Edits to a minibinder against Micromonospora general stress protein 26

The target was general stress protein 26 from Micromonospora: MSSDRPRSDDVRRRVTELVRAARTCVLTTFGLDGRLVGRPMLLQQAEFDGDLWFFAYADSTKVRQIRVNPEVNAAFPDHGNQAWVSLSGTAQEAYDPERARRLWSPPLWIWFPDGPATSGLTLLRVRVSSAVHWDAPGGSRLDLLDPARGKVPERPPRPARNREVRF

The starting binder sequence was: MSEEELDLMEDYDENMSLDEFDEHLDMLLEAMAEGNLRAMNIFFNYGDKAADDKELFERMKKAFYKYLEWRKKNLGEDPKDYLV

Here is the predicted structure of the unmutated complex.
Amino acid sequence: MSSDRPRSDDVRRRVTELVRAARTCVLTTFGLDGRLVGRPMLLQQAEFDGDLWFFAYADSTKVRQIRVNPEVNAAFPDHGNQAWVSLSGTAQEAYDPERARRLWSPPLWIWFPDGPATSGLTLLRVRVSSAVHWDAPGGSRLDLLDPARGKVPERPPRPARNREVRF
Amino acid sequence: MSEEELDLMEDYDENMSLDEFDEHLDMLLEAMAEGNLRAMNIFFNYGDKAADDKELFERMKKAFYKYLEWRKKNLGEDPKDYLV
């Protein structure tokens, strides 16, 4: 029996849209004391294919934490669409000079004065195992654009829908 | 910082003076210090726009390094642990 819920491809596309719109996320790691620790991080890569990429210094606290426990979460809001994404997975150092050059963007010169060849530079690859998004379509816009169900007269917005997809 | 101020700064003016550029950087970094994610995105957009202008980019680096020192002094944060 066909499911009434969006197909996995549709959820992947939505997550990709949300990831691409956000240049930053909060990356949460396990601290050495067992506590969860979060910090803002710049997301690299224009396309989301199940991996997140971050530049980092190899001797930074977060990289030391990941070496001990690679479980991480990356989370971000969508500023314009009242949506949120939570991506869980495992992180590993995956430095590769060719990938570093391809992922490089101009703002990174602020942190890495020698560019992709900066001493101590590494890449973190987060292999996302699951993604959850909360899409709270505004009643006005989505309701007006869905002739059967979304172009309804003004009324209170429906509760946010939660979708989980595994990678 | 108000959403109206952020709207104005988001429309990068390629003709702004160096003094205006510095003022925008200070305002954006102050908002970033308060946790404003939109200001953070706008700051990085300034980096994209200024990438080929050595004078502008050096000003961004100088302002950002002062901000990193402020974070280190006030929050105890290692600069290598912020955003990268």

Nothing here was measured; all structures and outcomes are computed predictions.

For binding to the target, F44Q+K80Q was predicted to be harmful. In the starting binder, F44 on helix 3 lay against target R23, L42, P107 and W111, while K80 in the C-terminal loop touched target Y57 and made a backbone hydrogen bond to target K62. The edited binder could not be placed reliably. Putting a polar amide in a largely hydrophobic site was a plausible cause, but the two edits were not separated. The starting binder remained the parent sequence.

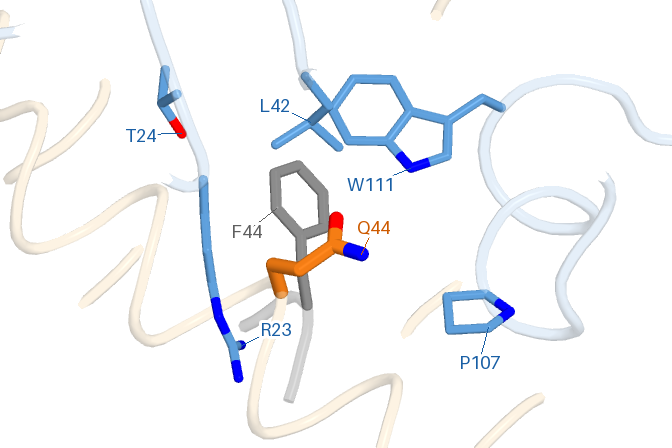
F44Q among target R23, T24, L42, P107 and W111, with the old side chain gray, the new one orange and the target residues blue. Each close-up shows one of several predicted models, with close polar atoms joined by dashes; the text counts only contacts that most of the models share.

In comparison to the parent sequence, the binder carrying N41D showed a gain in predicted affinity. N41, on helix 3, only grazed target R23, T24 and H79, and D41 stayed at the fringe of R23 and T24. No new contact explained the gain, although a negative charge near the target arginine may have added attraction at a distance. N41D was carried forward.

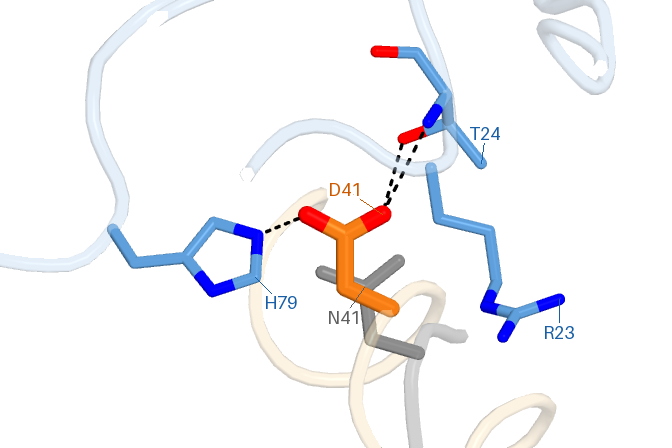
N41D beside target R23, T24 and H79.

In the D48E design, the modelled interaction with the target was weakened. D48, on helix 3, formed a salt bridge with target R23. Glutamate kept that bridge and also reached target P107, so the contacts alone did not account for the loss. The longer, more flexible side chain may have been costlier to hold in place. D48 was retained.

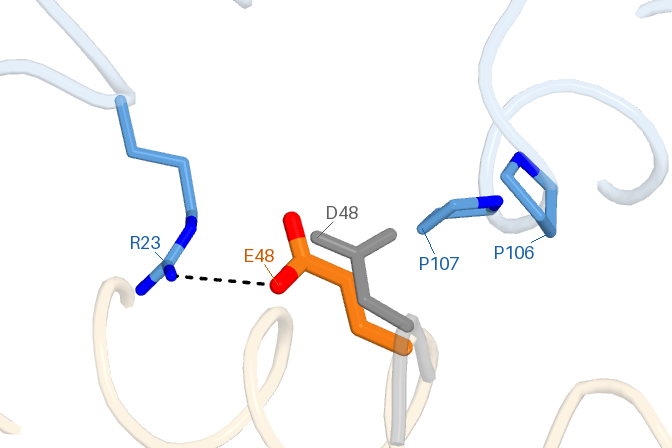
D48E with target R23, P106 and P107.

V84P was a large loss for predicted binding. V84, the binder's C-terminal residue, nestled against target Y57, W111 and F112, and its backbone hydrogen-bonded to target K62. With proline there, no dependable bound arrangement emerged. Proline restricts the backbone and lacks valine's branched shape, so it probably could not seat the chain end among those aromatic rings. The edit was dropped.

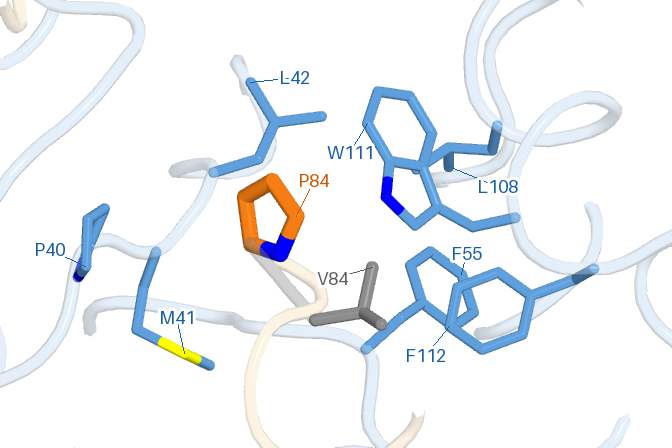
V84P among target P40, M41, L42, F55, L108, W111 and F112.

The Y65W design's computed affinity probably stayed level with that of the parent sequence. Y65, on helix 4, rested on target I110 and hydrogen-bonded to its backbone. Tryptophan lost the bond and hardly reached I110. Meanwhile, binder K61 gained contact with that isoleucine and binder K80 gained a backbone hydrogen bond to target K62, which may have offset the loss. The edit was not kept.

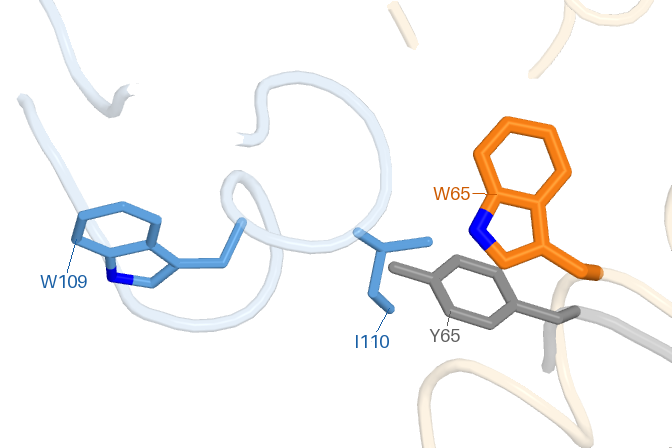
Y65W next to target W109 and I110.

F64L was harmful to modelled binding. F64, on helix 4, sat against target I110 and W111, and leucine still touched both. Some contacts appeared elsewhere, but binder Y65 lost its packing with target I110, binder D81 its salt bridge with target K62, and binder Y82 its backbone hydrogen bond to target W111. The larger, flat phenyl ring may have been needed to position helix and loop together. F64 stayed.

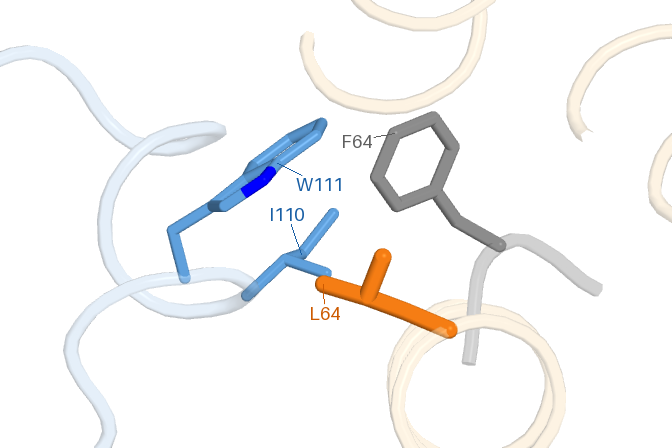
F64L with target I110 and W111.

Compared with the parent sequence, the binder carrying D48P showed a large loss of predicted affinity. The edit removed the carboxylate that paired with target R23, and the model no longer settled on a credible complex. Proline also lacks the amide hydrogen used in helical bonding, so distortion of helix 3 may have compounded the loss of charge. The edit was discarded.

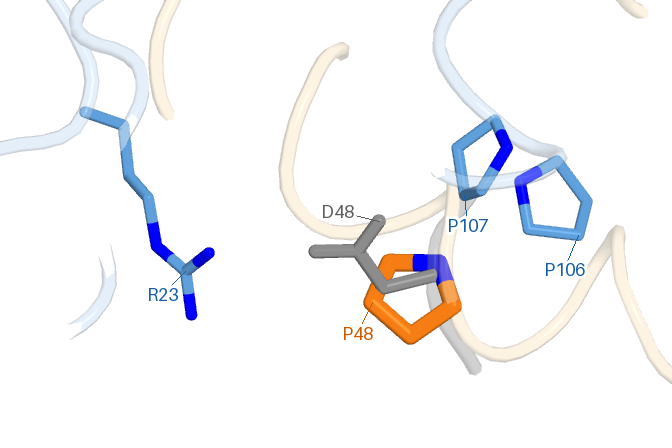
D48P near target R23, P106 and P107.

In the L37R design, the interaction with the target was predicted to weaken. L37, on helix 3, only brushed target P77. Arginine instead hydrogen-bonded to target H79, and binder K80 gained a backbone bond to target K62. These added bonds did not explain the result, though they may have failed to repay the cost of ordering and partly desolvating a long, charged side chain. The parent sequence was unchanged.

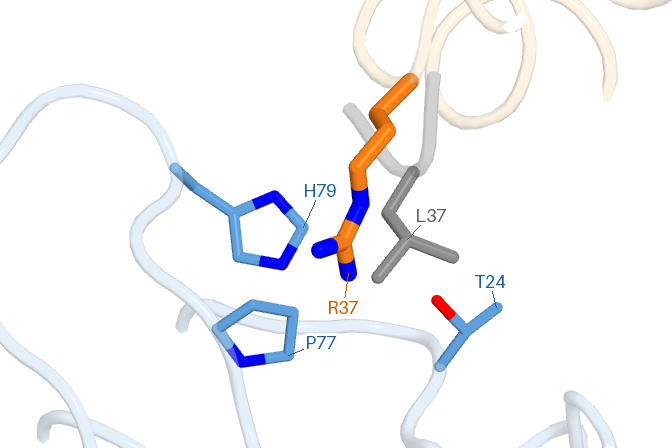
L37R with target T24, P77 and H79.

F44D was a severe loss for computed binding. The phenyl ring on helix 3 had covered target R23, L42 and P107, and with aspartate the binder had no trustworthy position on the target. Even with an arginine nearby, an acid appeared to be a poor substitute for hydrophobic bulk. This agreed with the earlier design containing F44Q, and F44 was kept.

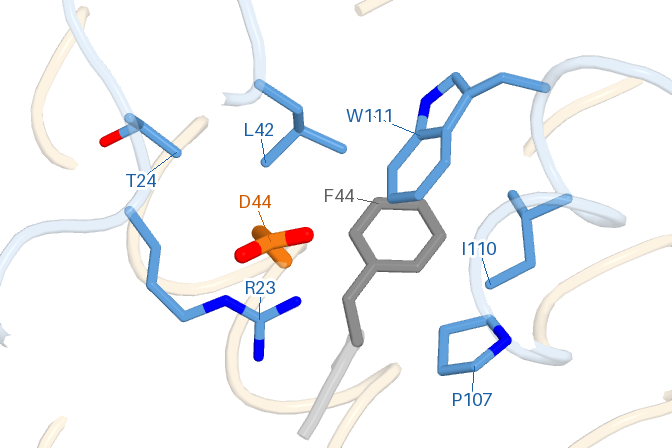
F44D among target R23, T24, L42, P107, I110 and W111.

The predicted affinity of D48E+Y82V probably sank below that of the parent sequence. On helix 3, E48 touched target P107 but lacked aspartate's salt bridge to target R23, which now paired with binder D41. In the loop, Y82 had lain on target P40 and made a backbone bond to target W111, whereas valine held no lasting contact. Binder L83 also lost its backbone bonds to target P40 and L42. The loop seemed to have loosened, but D48E had been unfavorable alone, so the share due to Y82V was uncertain. Neither edit was kept.

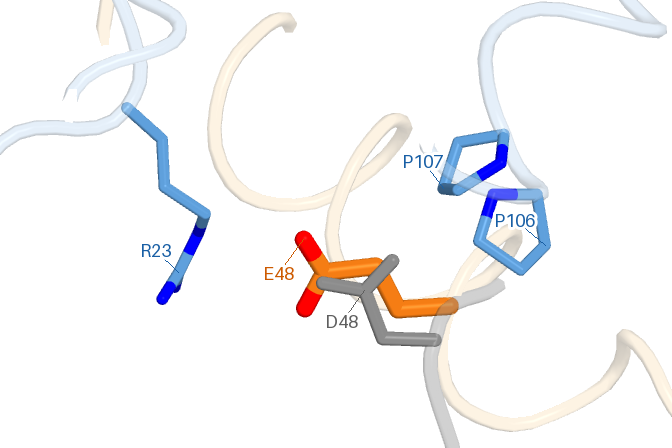
D48E beside target R23, P106 and P107.

For binding to the target, D41Q was harmful in the prediction. Where aspartate on helix 3 had only skirted target R23 and T24, glutamine touched target A22 and hydrogen-bonded to its backbone. Alongside some gains elsewhere, binder F44 lost contact with target R23, binder Y82 left target P40, and binder D81 lost its bridge to target K62. Both neutral amides had now fared worse than aspartate, suggesting that charge mattered here. D41 was retained.

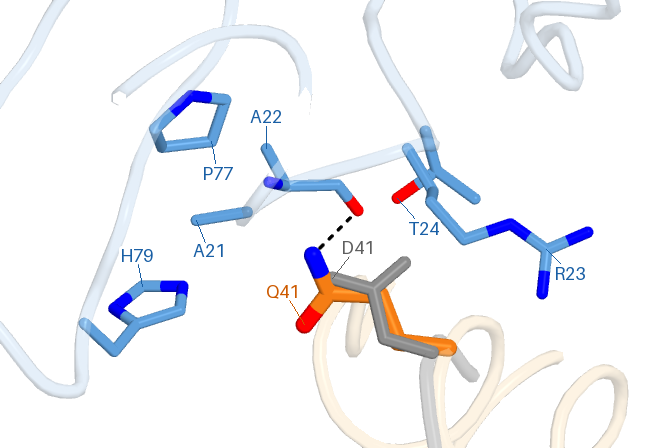
D41Q with target A21, A22, R23, T24, P77 and H79.

Relative to the parent sequence, the binder carrying L37M+Y65R showed a gain in modelled affinity. On helix 3, methionine gave up leucine's marginal contact with target P77 and found no stable partner. On helix 4, arginine kept tyrosine's packing against target I110 and hydrogen-bonded to the backbone of target W109 as well as I110. Binder K80 also gained a backbone bond to target K62. A guanidinium group can donate to neighboring carbonyls, which made R65 a plausible contributor, but neither edit was tested alone. Both were carried forward.

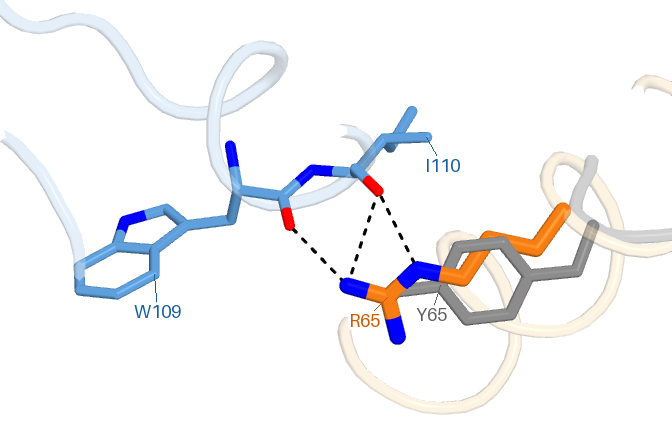
Y65R beside target W109 and I110.

In the D81Y design, the predicted interaction was preserved at about the same strength. D81, in the loop, had formed a salt bridge with target K62. Tyrosine instead lay against target Y57 and S60 and hydrogen-bonded to target D59. Binder N45 gained a bond to target R23, while binder K80 and L83 lost backbone bonds to target K62 and P40, respectively. The gains and losses apparently cancelled, and the edit was not adopted.

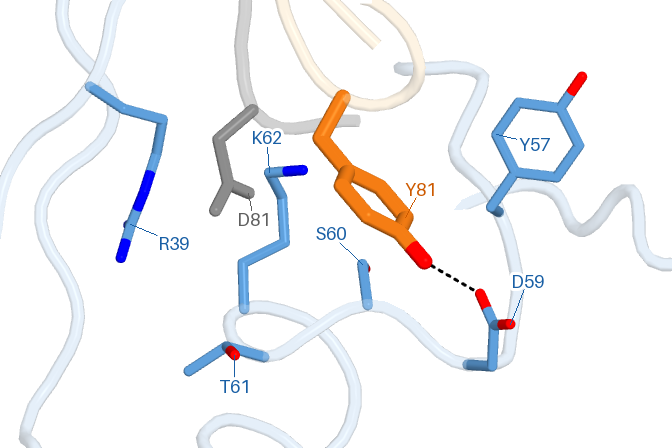
D81Y among target R39, Y57, D59, S60, T61 and K62.

D48T was a large loss for predicted binding. Threonine could not reproduce the salt bridge from helix 3 to target R23 and made only glancing contact with target P107. Its beta-branched side chain is also poorly suited to helices. Both uncharged replacements had cost more than glutamate, which pointed to a need for an acid here. D48 stayed.

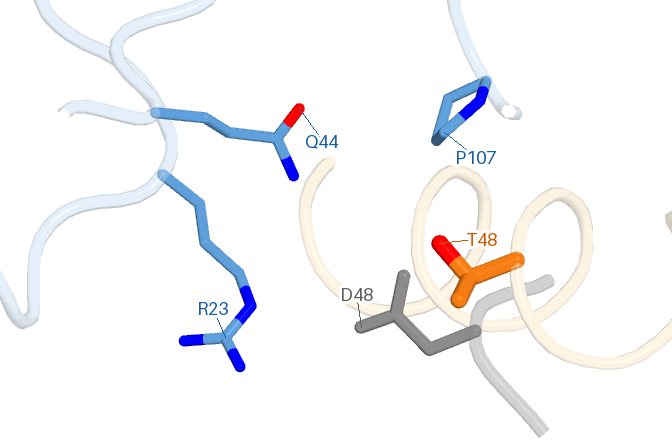
D48T with target R23, Q44 and P107.

The D81E design's computed affinity probably rose above that of the parent sequence. Glutamate kept the loop's salt bridge with target K62, added packing against target S60 and T61, and hydrogen-bonded to both the backbone and side chain of T61. Binder P79 gained a backbone bond to target W111. The extra methylene, unhelpful at binder position 48, seemed here to bring new partners within reach without sacrificing the old one. D81E was carried forward.

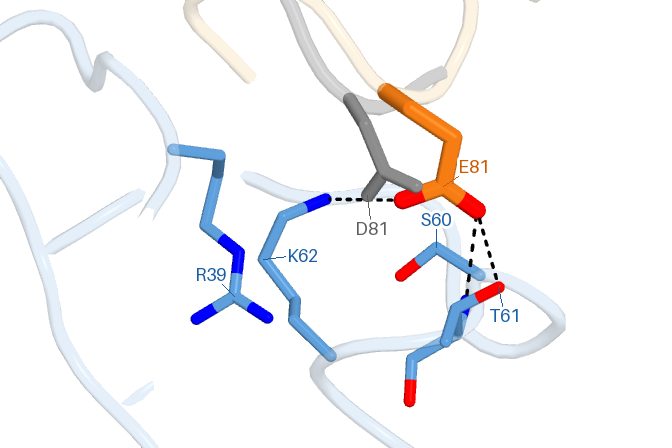
D81E beside target R39, S60, T61 and K62.

For binding to the target, F64M was predicted to be very harmful. Methionine on helix 4 touched target I110 and W111 just as phenylalanine had, so the contacts offered no explanation. Together with F64L, the result suggested that this patch favored a rigid aromatic face over an aliphatic chain. The edit was dropped.

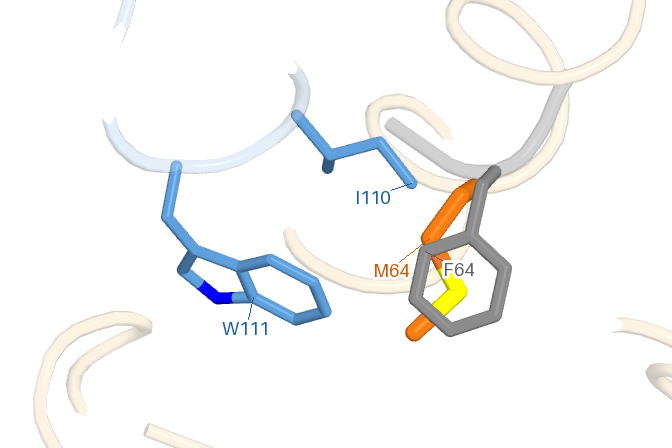
F64M next to target I110 and W111.

In comparison to the parent sequence, the binder carrying F64M+L83F showed a large loss of predicted affinity. M64 again met target I110 and W111. In the loop, F83 kept leucine's backbone bonds to target P40 and L42 and its packing with P40 and W111, but lost target M41. Contacts also shifted along helix 3, and binder E81 lost its bridge to target K62. Because F64M alone had been very damaging, the effect of L83F could not be judged. Neither edit was kept.

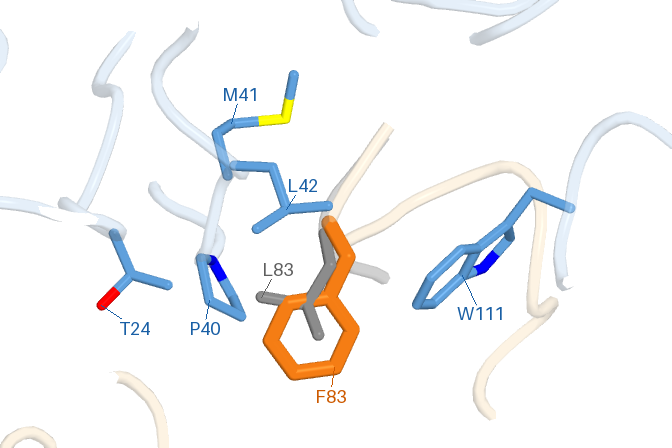
L83F among target T24, P40, M41, L42 and W111.

The best design carried L37M+N41D+Y65R+D81E and was predicted to bind far better than the starting binder, with a confidently modelled interface. Its sequence was: MSEEELDLMEDYDENMSLDEFDEHLDMLLEAMAEGNMRAMDIFFNYGDKAADDKELFERMKKAFRKYLEWRKKNLGEDPKEYLV

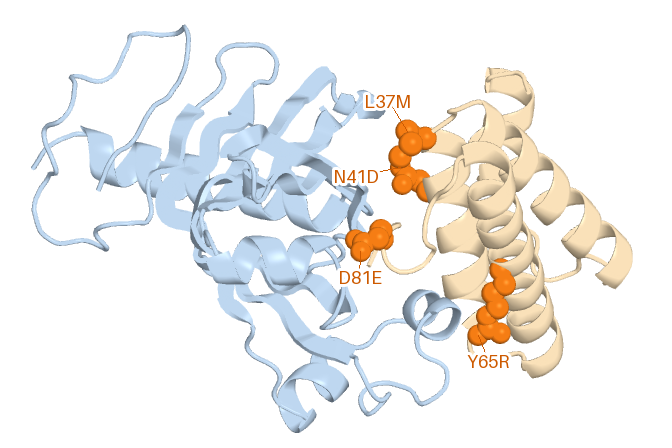
The whole final complex, with the target pale blue, the binder pale orange and the side chains that differ from the start as orange spheres.

Overall, the predictions favored a binder that covered the target's hydrophobic stretch from P106 to W111 with aromatic side chains. Binder F44 lay over target R23, L42 and P107, and binder F64 against target I110 and W111, flanked by binder A51, F57, M60, K61 and L68. Near target R23, they favored aspartate at binder position 48 for the salt bridge, and another at position 41. Arginine at binder position 65, introduced together with M37, suited the backbone of target W109 and I110.

The binder's C-terminal loop carried the rest of the interface. There the predictions favored glutamate at position 81, reaching target S60, T61 and K62, followed by Y82, L83 and V84, which combined hydrophobic packing with backbone hydrogen bonds. They argued against an acid, and possibly any polar residue, at binder position 44, aliphatic replacements at 64, a longer or uncharged side chain at 48, arginine at 37 and proline at 84. An added hydrogen bond at the edge of the interface, as at binder positions 37 and 41, was not enough to improve predicted binding.